Researcher: A leucine sits among lysines on a helix of this target, a C2H2-type domain-containing protein, possibly just one domain of it. The binder is an antibody Fv.
Target sequence: MFNIVGKLRCPVCAKPIQLEDKVFIDIINTVIHQKCYYQSPYYHIPKKDEGTFKKILLKYPFFIDC
Starting design: VH: QVQLVQSGAEVKKPGASVKVSCKASGYDFTDFYMHWVRQAPGQGLEWMGEIDADTGKTNYNEKFKSRVTMTRDTSTSTVYMELSSLRSEDTAVYYCARLDYGGTLDLWGQGTTVTVSS VL: DIQMTQSPSSLSASVGDRVTITCRASQGISNFVAWYQQKPGKAPKLLIYSSSKLQTGVPSRFSGSGSGTDFTFTISSLQPEDIATYYCQQAWDPSWTFGQGTKLEIK

Folding the sequences together gives this model.
Amino acid sequence: MFNIVGKLRCPVCAKPIQLEDKVFIDIINTVIHQKCYYQSPYYHIPKKDEGTFKKILLKYPFFIDC
Amino acid sequence: QVQLVQSGAEVKKPGASVKVSCKASGYDFTDFYMHWVRQAPGQGLEWMGEIDADTGKTNYNEKFKSRVTMTRDTSTSTVYMELSSLRSEDTAVYYCARLDYGGTLDLWGQGTTVTVSS
Amino acid sequence: DIQMTQSPSSLSASVGDRVTITCRASQGISNFVAWYQQKPGKAPKLLIYSSSKLQTGVPSRFSGSGSGTDFTFTISSLQPEDIATYYCQQAWDPSWTFGQGTKLEIK
Repeated sequence: MFNIVGKLRCPVCAKPIQLEDKVFIDIINTVIHQKCYYQSPYYHIPKKDEGTFKKILLKYPFFIDC
Repeated sequence: QVQLVQSGAEVKKPGASVKVSCKASGYDFTDFYMHWVRQAPGQGLEWMGEIDADTGKTNYNEKFKSRVTMTRDTSTSTVYMELSSLRSEDTAVYYCARLDYGGTLDLWGQGTTVTVSS
Repeated sequence: DIQMTQSPSSLSASVGDRVTITCRASQGISNFVAWYQQKPGKAPKLLIYSSSKLQTGVPSRFSGSGSGTDFTFTISSLQPEDIATYYCQQAWDPSWTFGQGTKLEIK
């Protein structure tokens, strides 16, 4: 079970990130919606990976650490 | 039954290519990554790369990047790993393994022995 | 890449002994360590994840501990079927590095 679902928010839109949302993870491990990344004139941190949030959780388990 | 079944053993000459298949069954294939790990005789485990079963996006160990290609076929729930320009040091058992939540390889294929000899 | 250094490389013990294997990471990895058992001629099998959590179906004689850089895998009472090579694996960074392995024999 993913305790992080609904608790982690996109830094641009402030909306909760859902499992099927398309996201980037940046080089400081921030998760951000892909749409929001391209729309924000102020978000400049380079991305390092991408996918649905579900797929990101598979590769970066520290987001689901208990 | 949740399982990964790999193709059979291969004998190859130096300079050839080998393509190993890994068929998944019993789970939602596109929900996971598939990894390839090899083991030379008497040696430890060596990570070769991964493929997102849904998108086909790959990430390879730099050691193999110029010679390895991983693909998948969602209609058959099968992942393929192709290693080109084979050398004798590529003689190994090649495993596919599913990445599970928690960053661990919880499901492994039976292994495919590839022997490279003249 | 995060390097995982296992100790010892090999070990011989008697049935009923307590067996301890250690793994050291080249940087802090919190509790993101897995331990695998590989019996001769077989694929590796996941035993422990998140440093100390038992995978489903794994006997309770297997345990793990540690956080940061130093991790320990323990068999509380060695059984004949535990002859295998044991590997640690870091699960912190998507480079998926394994330790070099510890070969366990029964004397």

Modeller: That is target Leu58. Numbering runs sequentially along each chain, without an antibody scheme. All structures and binding outcomes here are computational estimates, and none has been measured.

Researcher: Give me a verdict on heavy-chain p.Tyr33Trp with light-chain p.Pro94Tyr and p.Trp96Tyr: tighter, looser or the same as the start?

Modeller: Looser, by prediction, so the start stays. These replacements exchange aromatic rings in CDR-H1 and CDR-L3 and put another in place of a rigid proline. Neither design has a reliable placement on the target, so contacts cannot explain the drop.

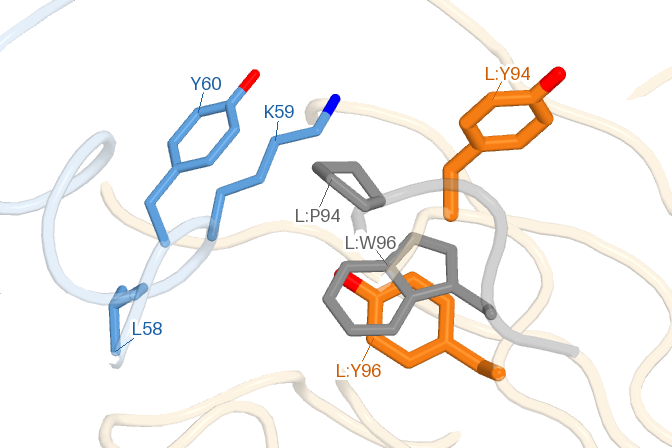
Light-chain p.Pro94Tyr and p.Trp96Tyr near target Leu58, Lys59 and Tyr60, with old side chains gray, new ones orange and target residues blue. The close-ups each come from a single predicted structure, whose polar contacts are dashed; a bond that most other predictions lack is treated as absent in the text.

Researcher: Would heavy-chain p.Asp31Gln with light-chain p.Trp96Glu be a gain or a loss for binding?

Modeller: A predicted loss, and the start stays again. CDR-H1 gives up a negative charge, while CDR-L3 gains one in place of a large ring. The binding geometry remains too uncertain to say why that hurts.

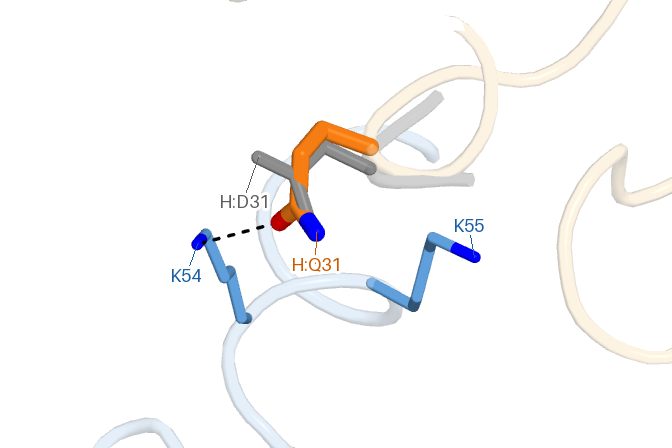
Heavy-chain p.Asp31Gln with target Lys54 and Lys55.

Researcher: After heavy-chain p.Tyr33Phe and p.Asp100Glu, does binding go down?

Modeller: No, it is predicted to go up, and both are kept. A credible pose now appears. In CDR-H1, Phe33, lacking tyrosine's hydroxyl, rests against target Lys55, Leu58 and Lys59; the long hydrocarbon stems of lysines can suit a nonpolar ring. The lengthened acid in CDR-H3, Glu100, only grazes Leu58. Neither replacement can take the credit alone.

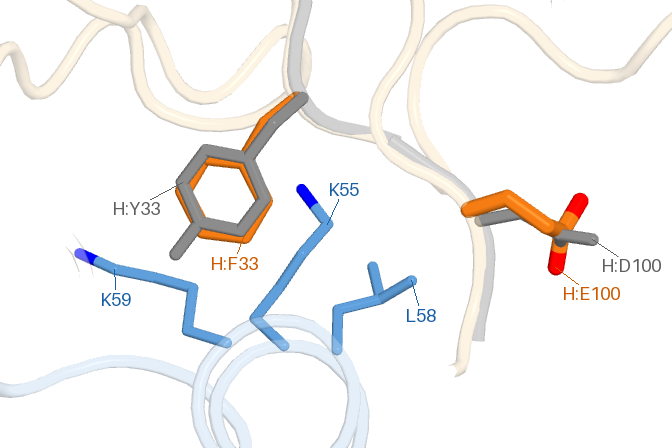
Heavy-chain p.Tyr33Phe and p.Asp100Glu with target Lys55, Leu58 and Lys59.

Researcher: Can a variant with heavy-chain p.Asn59Gln, p.Glu100Gly and p.Tyr101Leu out-bind the best design so far?

Modeller: Yes, it is expected to, and all three carry forward. In CDR-H2, Asn59 has no stable partner, whereas the longer Gln59 hydrogen-bonds to target Asp49. Gly100 still grazes target Leu58, and Leu101 keeps the tyrosine's contact with Leu58 but drops target Phe2 and Leu57. Heavy-chain Gly103 gains a backbone-to-backbone hydrogen bond with Leu58, perhaps because a slimmer CDR-H3 settles closer. The gain comes even though heavy-chain Phe33 leaves Leu58 and heavy-chain Glu50 nears the like-charged Asp49.

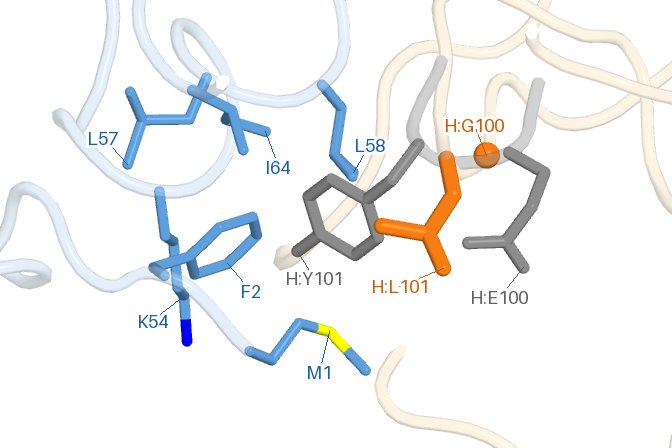
Heavy-chain p.Tyr101Leu and p.Glu100Gly with target residues including Phe2, Leu57 and Leu58.

Researcher: What is the verdict on heavy-chain p.Glu50Trp with light-chain p.Trp92Leu?

Modeller: Much looser in the prediction, so both are dropped. Glu50 in CDR-H2 forms a salt bridge with target Lys59, and Trp92 in CDR-L3 lies against target Phe62. The variant has no dependable pose. A bulky, neutral tryptophan cannot supply that salt bridge, a plausible cost, though this round does not isolate it.

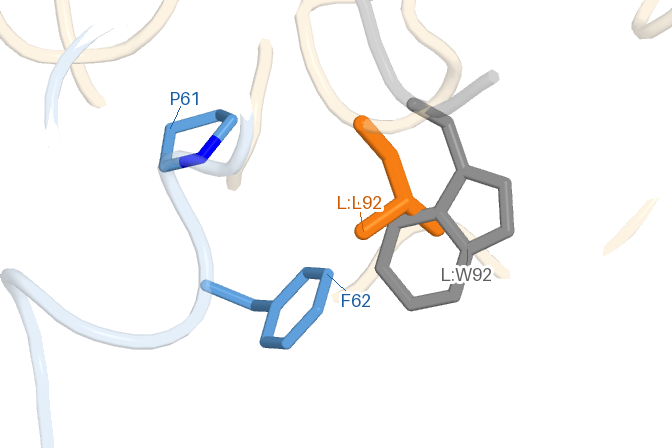
Light-chain p.Trp92Leu with target Pro61 and Phe62.

Researcher: Is light-chain p.Lys53Arg a gain or a loss?

Modeller: Neither: computed binding is about level, and it is not adopted. Neither positive side chain holds a contact with the target from this CDR-L2 position. Light-chain Phe32 loses its contact with target Asp65, at no evident cost.

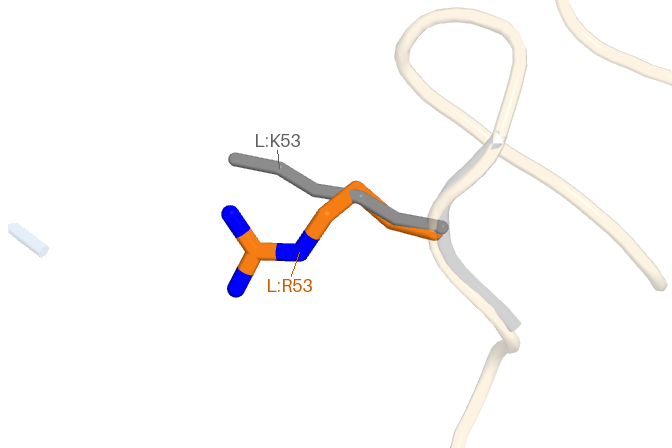
Light-chain p.Lys53Arg, with no target residue near enough to draw.

Researcher: Does binding fall when light-chain p.Lys53Arg comes with light-chain p.Trp92Tyr and heavy-chain p.Phe32Tyr?

Modeller: No, predicted binding rises greatly, and all three are kept. Heavy-chain Tyr32 in CDR-H1 lies against target Leu58, as the phenylalanine does. Light-chain Arg53 now brushes target Ile64 and Asp65, while Tyr92 gives up the tryptophan's contact with target Phe62, and light-chain Phe32 again leaves Asp65. In CDR-H3, Leu101 reaches Ile64 and Gly102 adds a backbone hydrogen bond to Leu58. Better seating of that loop may explain the gain, which belongs to the combination.

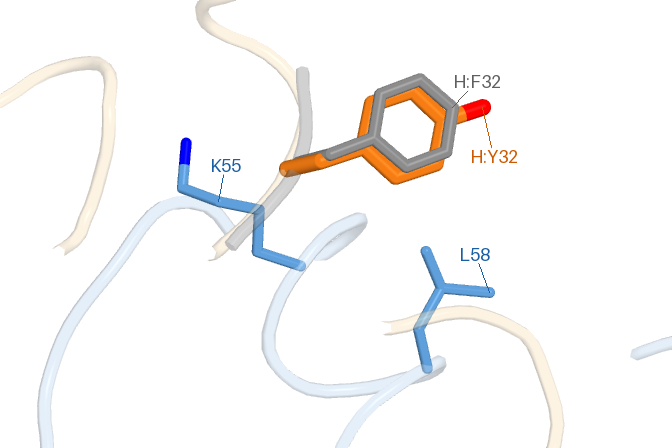
Heavy-chain p.Phe32Tyr with target Lys55 and Leu58.

Researcher: Can heavy-chain p.Asp31Pro with p.Gly100Ser beat that design?

Modeller: No, it is predicted to fall far short and is discarded. Asp31 rests against target Lys54 and forms a salt bridge with it, despite the nearby negative charge of target Glu20. Gly100 skims Leu58. Proline removes the charge, and both replacements restrict the backbone. Either effect could matter, but the variant cannot be placed reliably.

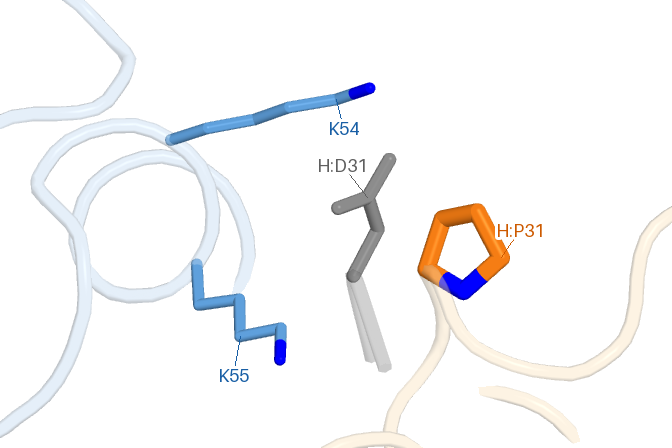
Heavy-chain p.Asp31Pro with target Lys54 and Lys55.

Researcher: Tighter, looser or the same for heavy-chain p.Phe33Ile and p.Gly102Ser with light-chain p.Pro94Leu?

Modeller: Far looser, as modelled, and none is kept. Beforehand, Phe33 meets target Lys55 and Lys59, Gly102 bonds to the Leu58 backbone, and Pro94 sits against target Lys59 and Tyr60. Afterwards no trustworthy pose emerges. Losing the flat ring or reshaping either loop could be responsible.

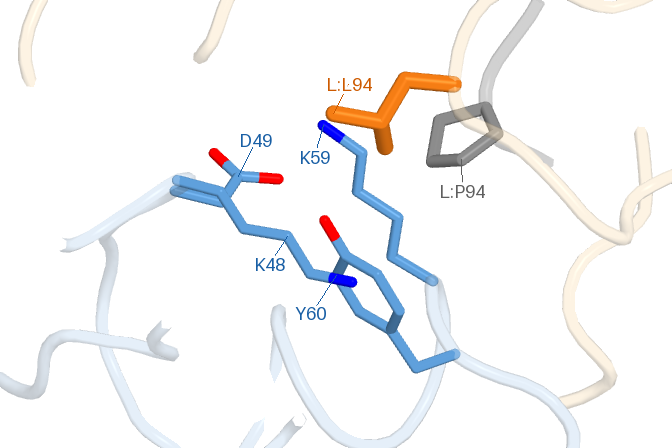
Light-chain p.Pro94Leu, laid onto the earlier design's pose, with target Lys48, Asp49, Lys59 and Tyr60.

Researcher: Would heavy-chain p.Asp31Gln alone be a gain or a loss?

Modeller: A large predicted loss, so Asp31 stays. Neutral glutamine removes the like-charge pairing with target Glu20 but also the salt bridge to target Lys54, and only skims those residues and Lys55. Heavy-chain Leu101 also loses Ile64, and Gly102 its bond to Leu58. The salt bridge seems to outweigh the repulsion and may help position the whole heavy chain.

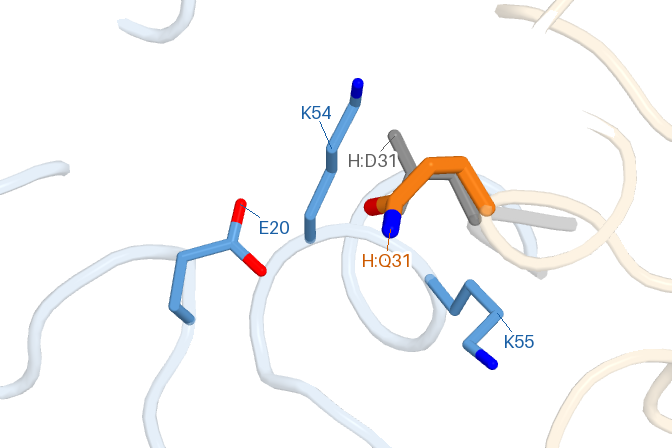
Heavy-chain p.Asp31Gln with target Glu20, Lys54 and Lys55.

Researcher: After heavy-chain p.Tyr32Phe and p.Gly100Asp with light-chain p.Phe32Tyr, does binding go down?

Modeller: Yes, steeply in the prediction, and none is kept. Heavy-chain position 32 goes from packing against target Leu58 to merely brushing it and Lys55, while Asp100 grazes Leu58 as glycine does. In CDR-L1, either ring covers target Pro61 and Phe62. Heavy-chain Asp31 loses its packing against Lys54, so a loosened CDR-H1 may be the cost. Yet like-charge pairings ease and new contacts appear, including a salt bridge from heavy-chain Lys57 to target Asp49, so contacts explain this only partly.

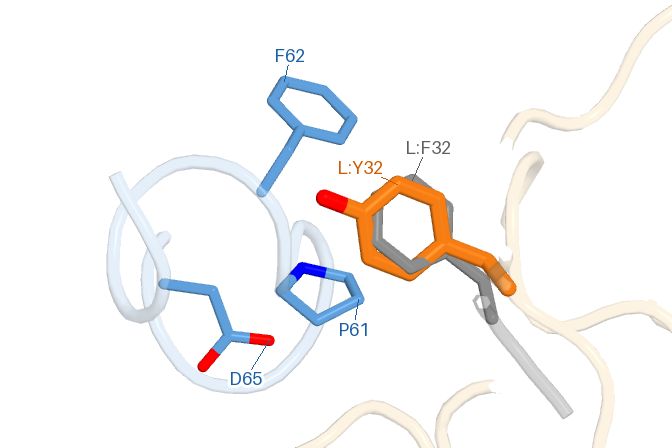
Light-chain p.Phe32Tyr with target Pro61, Phe62 and Asp65.

Researcher: Can light-chain p.Arg53Gln out-bind the best design so far?

Modeller: No, its computed binding falls far short, so Arg53 stays. Arginine lightly touches target Ile64 and Asp65; glutamine holds neither. The heavy-chain contacts from Leu101 to Ile64 and Gly102 to Leu58 vanish too. A positive charge near Asp65 may matter more than so faint a contact suggests.

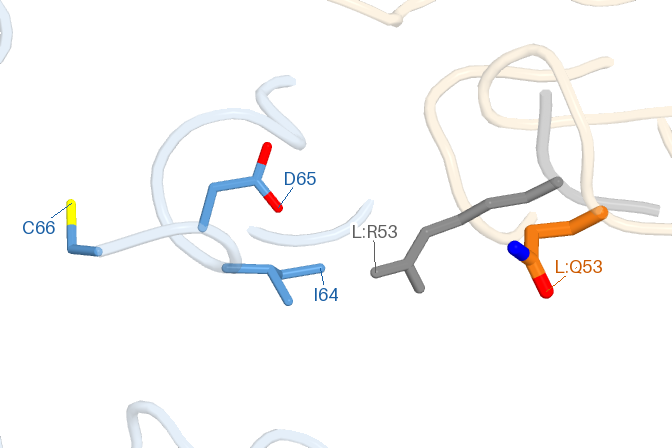
Light-chain p.Arg53Gln with target Ile64, Asp65 and Cys66.

Researcher: Your verdict on heavy-chain p.Phe33Leu with light-chain p.Arg53Phe and p.Ala91Lys?

Modeller: Much looser, by prediction, and all are dropped. They remove the ring against target Lys55 and Lys59 and the charge near Asp65, and put a long, charged side chain where CDR-L3's small Ala91 just reaches target Pro61. With no reliable pose, the causes stay uncertain.

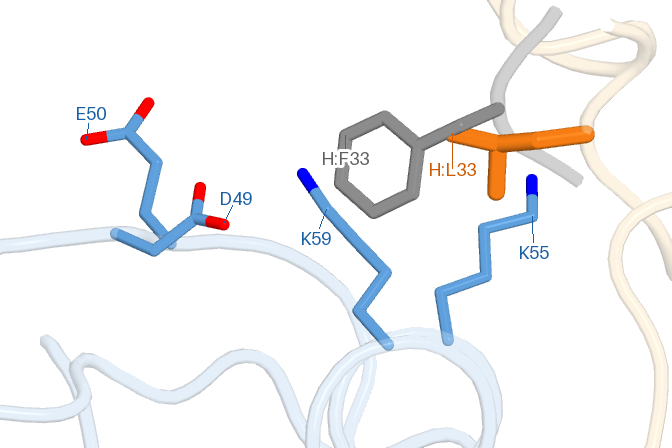
Heavy-chain p.Phe33Leu with target Asp49, Glu50, Lys55 and Lys59.

Researcher: Gain or loss for heavy-chain p.Gly103Leu with light-chain p.Tyr49Glu and p.Pro94Val?

Modeller: A large computed loss, so none carries forward. Gly103 bonds to the target Leu58 backbone, framework Tyr49 lies against target Ile64, and Pro94 meets target Lys59 and Tyr60. Leucine might crowd the backbone bond, glutamate is a poor partner for isoleucine, and valine lacks proline's constraint. These are inferences, since the variant has no convincing placement.

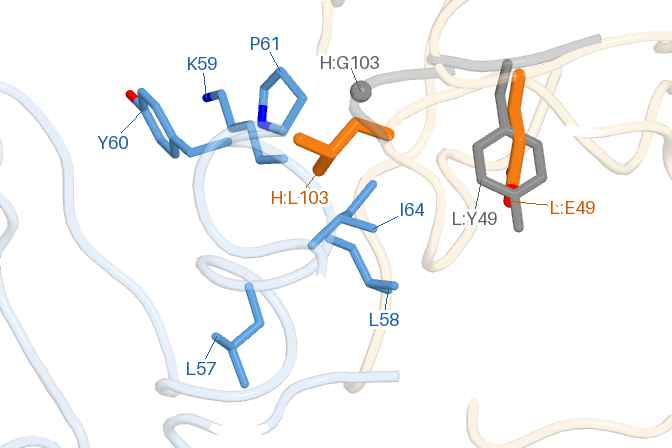
Heavy-chain p.Gly103Leu and light-chain p.Tyr49Glu, laid onto the earlier design's pose, with target Leu57 through Pro61 and Ile64.

Researcher: Does binding drop after heavy-chain p.Ala53Pro?

Modeller: No, it is predicted to rise, and the proline is kept. Neither residue makes a lasting target contact from this CDR-H2 position, and neighbouring Asp52 loses its packing against target Lys55. Contacts do not explain the gain; proline may stiffen the loop in a useful shape.

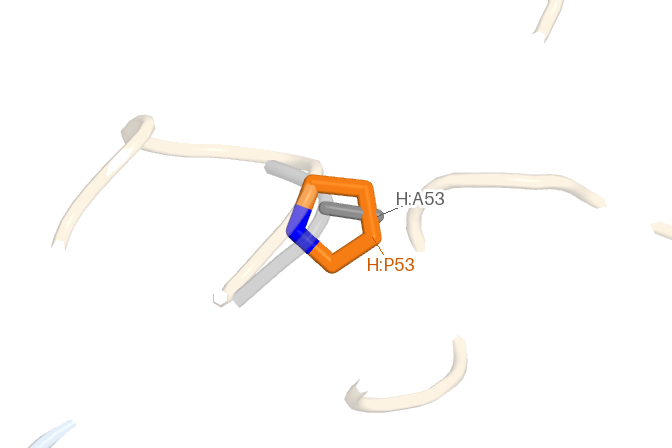
Heavy-chain p.Ala53Pro, with no target residue near enough to draw.

Researcher: Can heavy-chain p.Leu99Val out-bind that design?

Modeller: No, it roughly ties in the prediction, so Leu99 stays. Either nonpolar side chain meets target Lys59 from CDR-H3. With valine, heavy-chain Phe33 gains target Ile56 and light-chain Ala91 settles against Pro61, while light-chain Pro94 and Trp96 lose Lys59. The changes may cancel out.

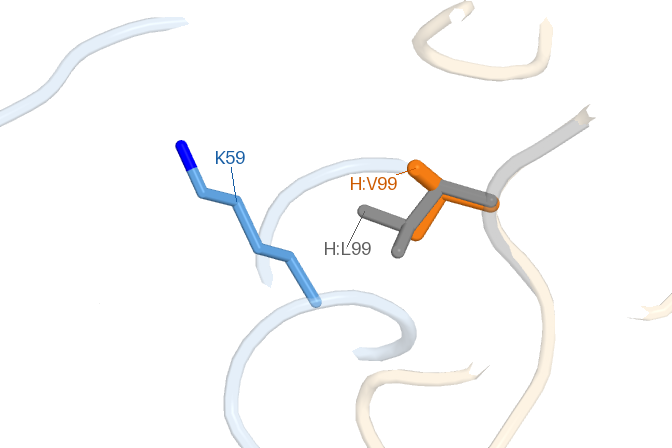
Heavy-chain p.Leu99Val with target Lys59.

Researcher: Which design is best overall?

Modeller: The one with heavy-chain p.Phe32Tyr, p.Tyr33Phe, p.Ala53Pro, p.Asn59Gln, p.Asp100Gly and p.Tyr101Leu, plus light-chain p.Lys53Arg and p.Trp92Tyr. It has a confidently modelled interface and is predicted to bind far better than the start.
Final design: VH: QVQLVQSGAEVKKPGASVKVSCKASGYDFTDYFMHWVRQAPGQGLEWMGEIDPDTGKTQYNEKFKSRVTMTRDTSTSTVYMELSSLRSEDTAVYYCARLGLGGTLDLWGQGTTVTVSS VL: DIQMTQSPSSLSASVGDRVTITCRASQGISNFVAWYQQKPGKAPKLLIYSSSRLQTGVPSRFSGSGSGTDFTFTISSLQPEDIATYYCQQAYDPSWTFGQGTKLEIK

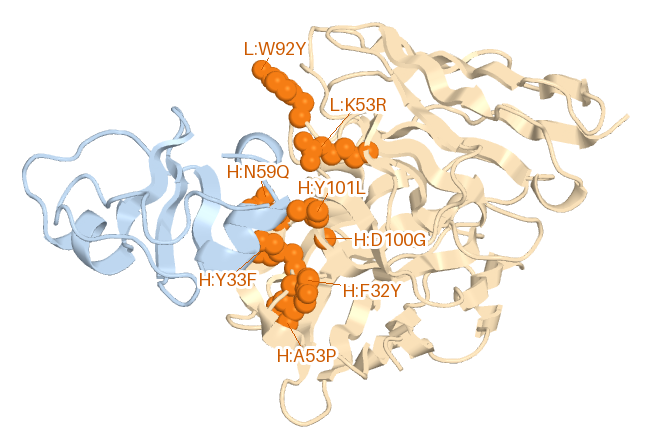
The whole final complex, with the target pale blue, the binder pale orange and side chains that differ from the start as orange spheres.

Researcher: What does this target want from a binder?

Modeller: Around target Leu58, the predictions favor heavy-chain Tyr32 and a compact CDR-H3, with Gly102 and Gly103 bonding to the target backbone and nonpolar Leu101 reaching target Met1, Phe2, Leu58 and Ile64.

They favor acids for the helix's lysines: heavy-chain Asp31, Asp52 and Glu50 pair with target Lys54, Lys55 and Lys59, respectively. Nonpolar side chains also surround Lys59, namely heavy-chain Phe33 and Leu99 and light-chain Pro94 and Trp96, while heavy-chain Gln59 offers a hydrogen bond to target Asp49. Further along, light-chain Phe32 sets a ring against target Pro61 and Phe62, light-chain Tyr49 does so against Ile64, and light-chain Arg53 forms a salt bridge with Asp65.

The clearest thing to avoid is neutralising heavy-chain Asp31 or light-chain Arg53, since glutamine at either alone brings a large predicted loss. Enlarging the CDR-H3 glycines, removing the ring of heavy-chain Phe33, or replacing heavy-chain Glu50 or light-chain Pro94 also looks unfavorable, though that evidence comes only from combined replacements.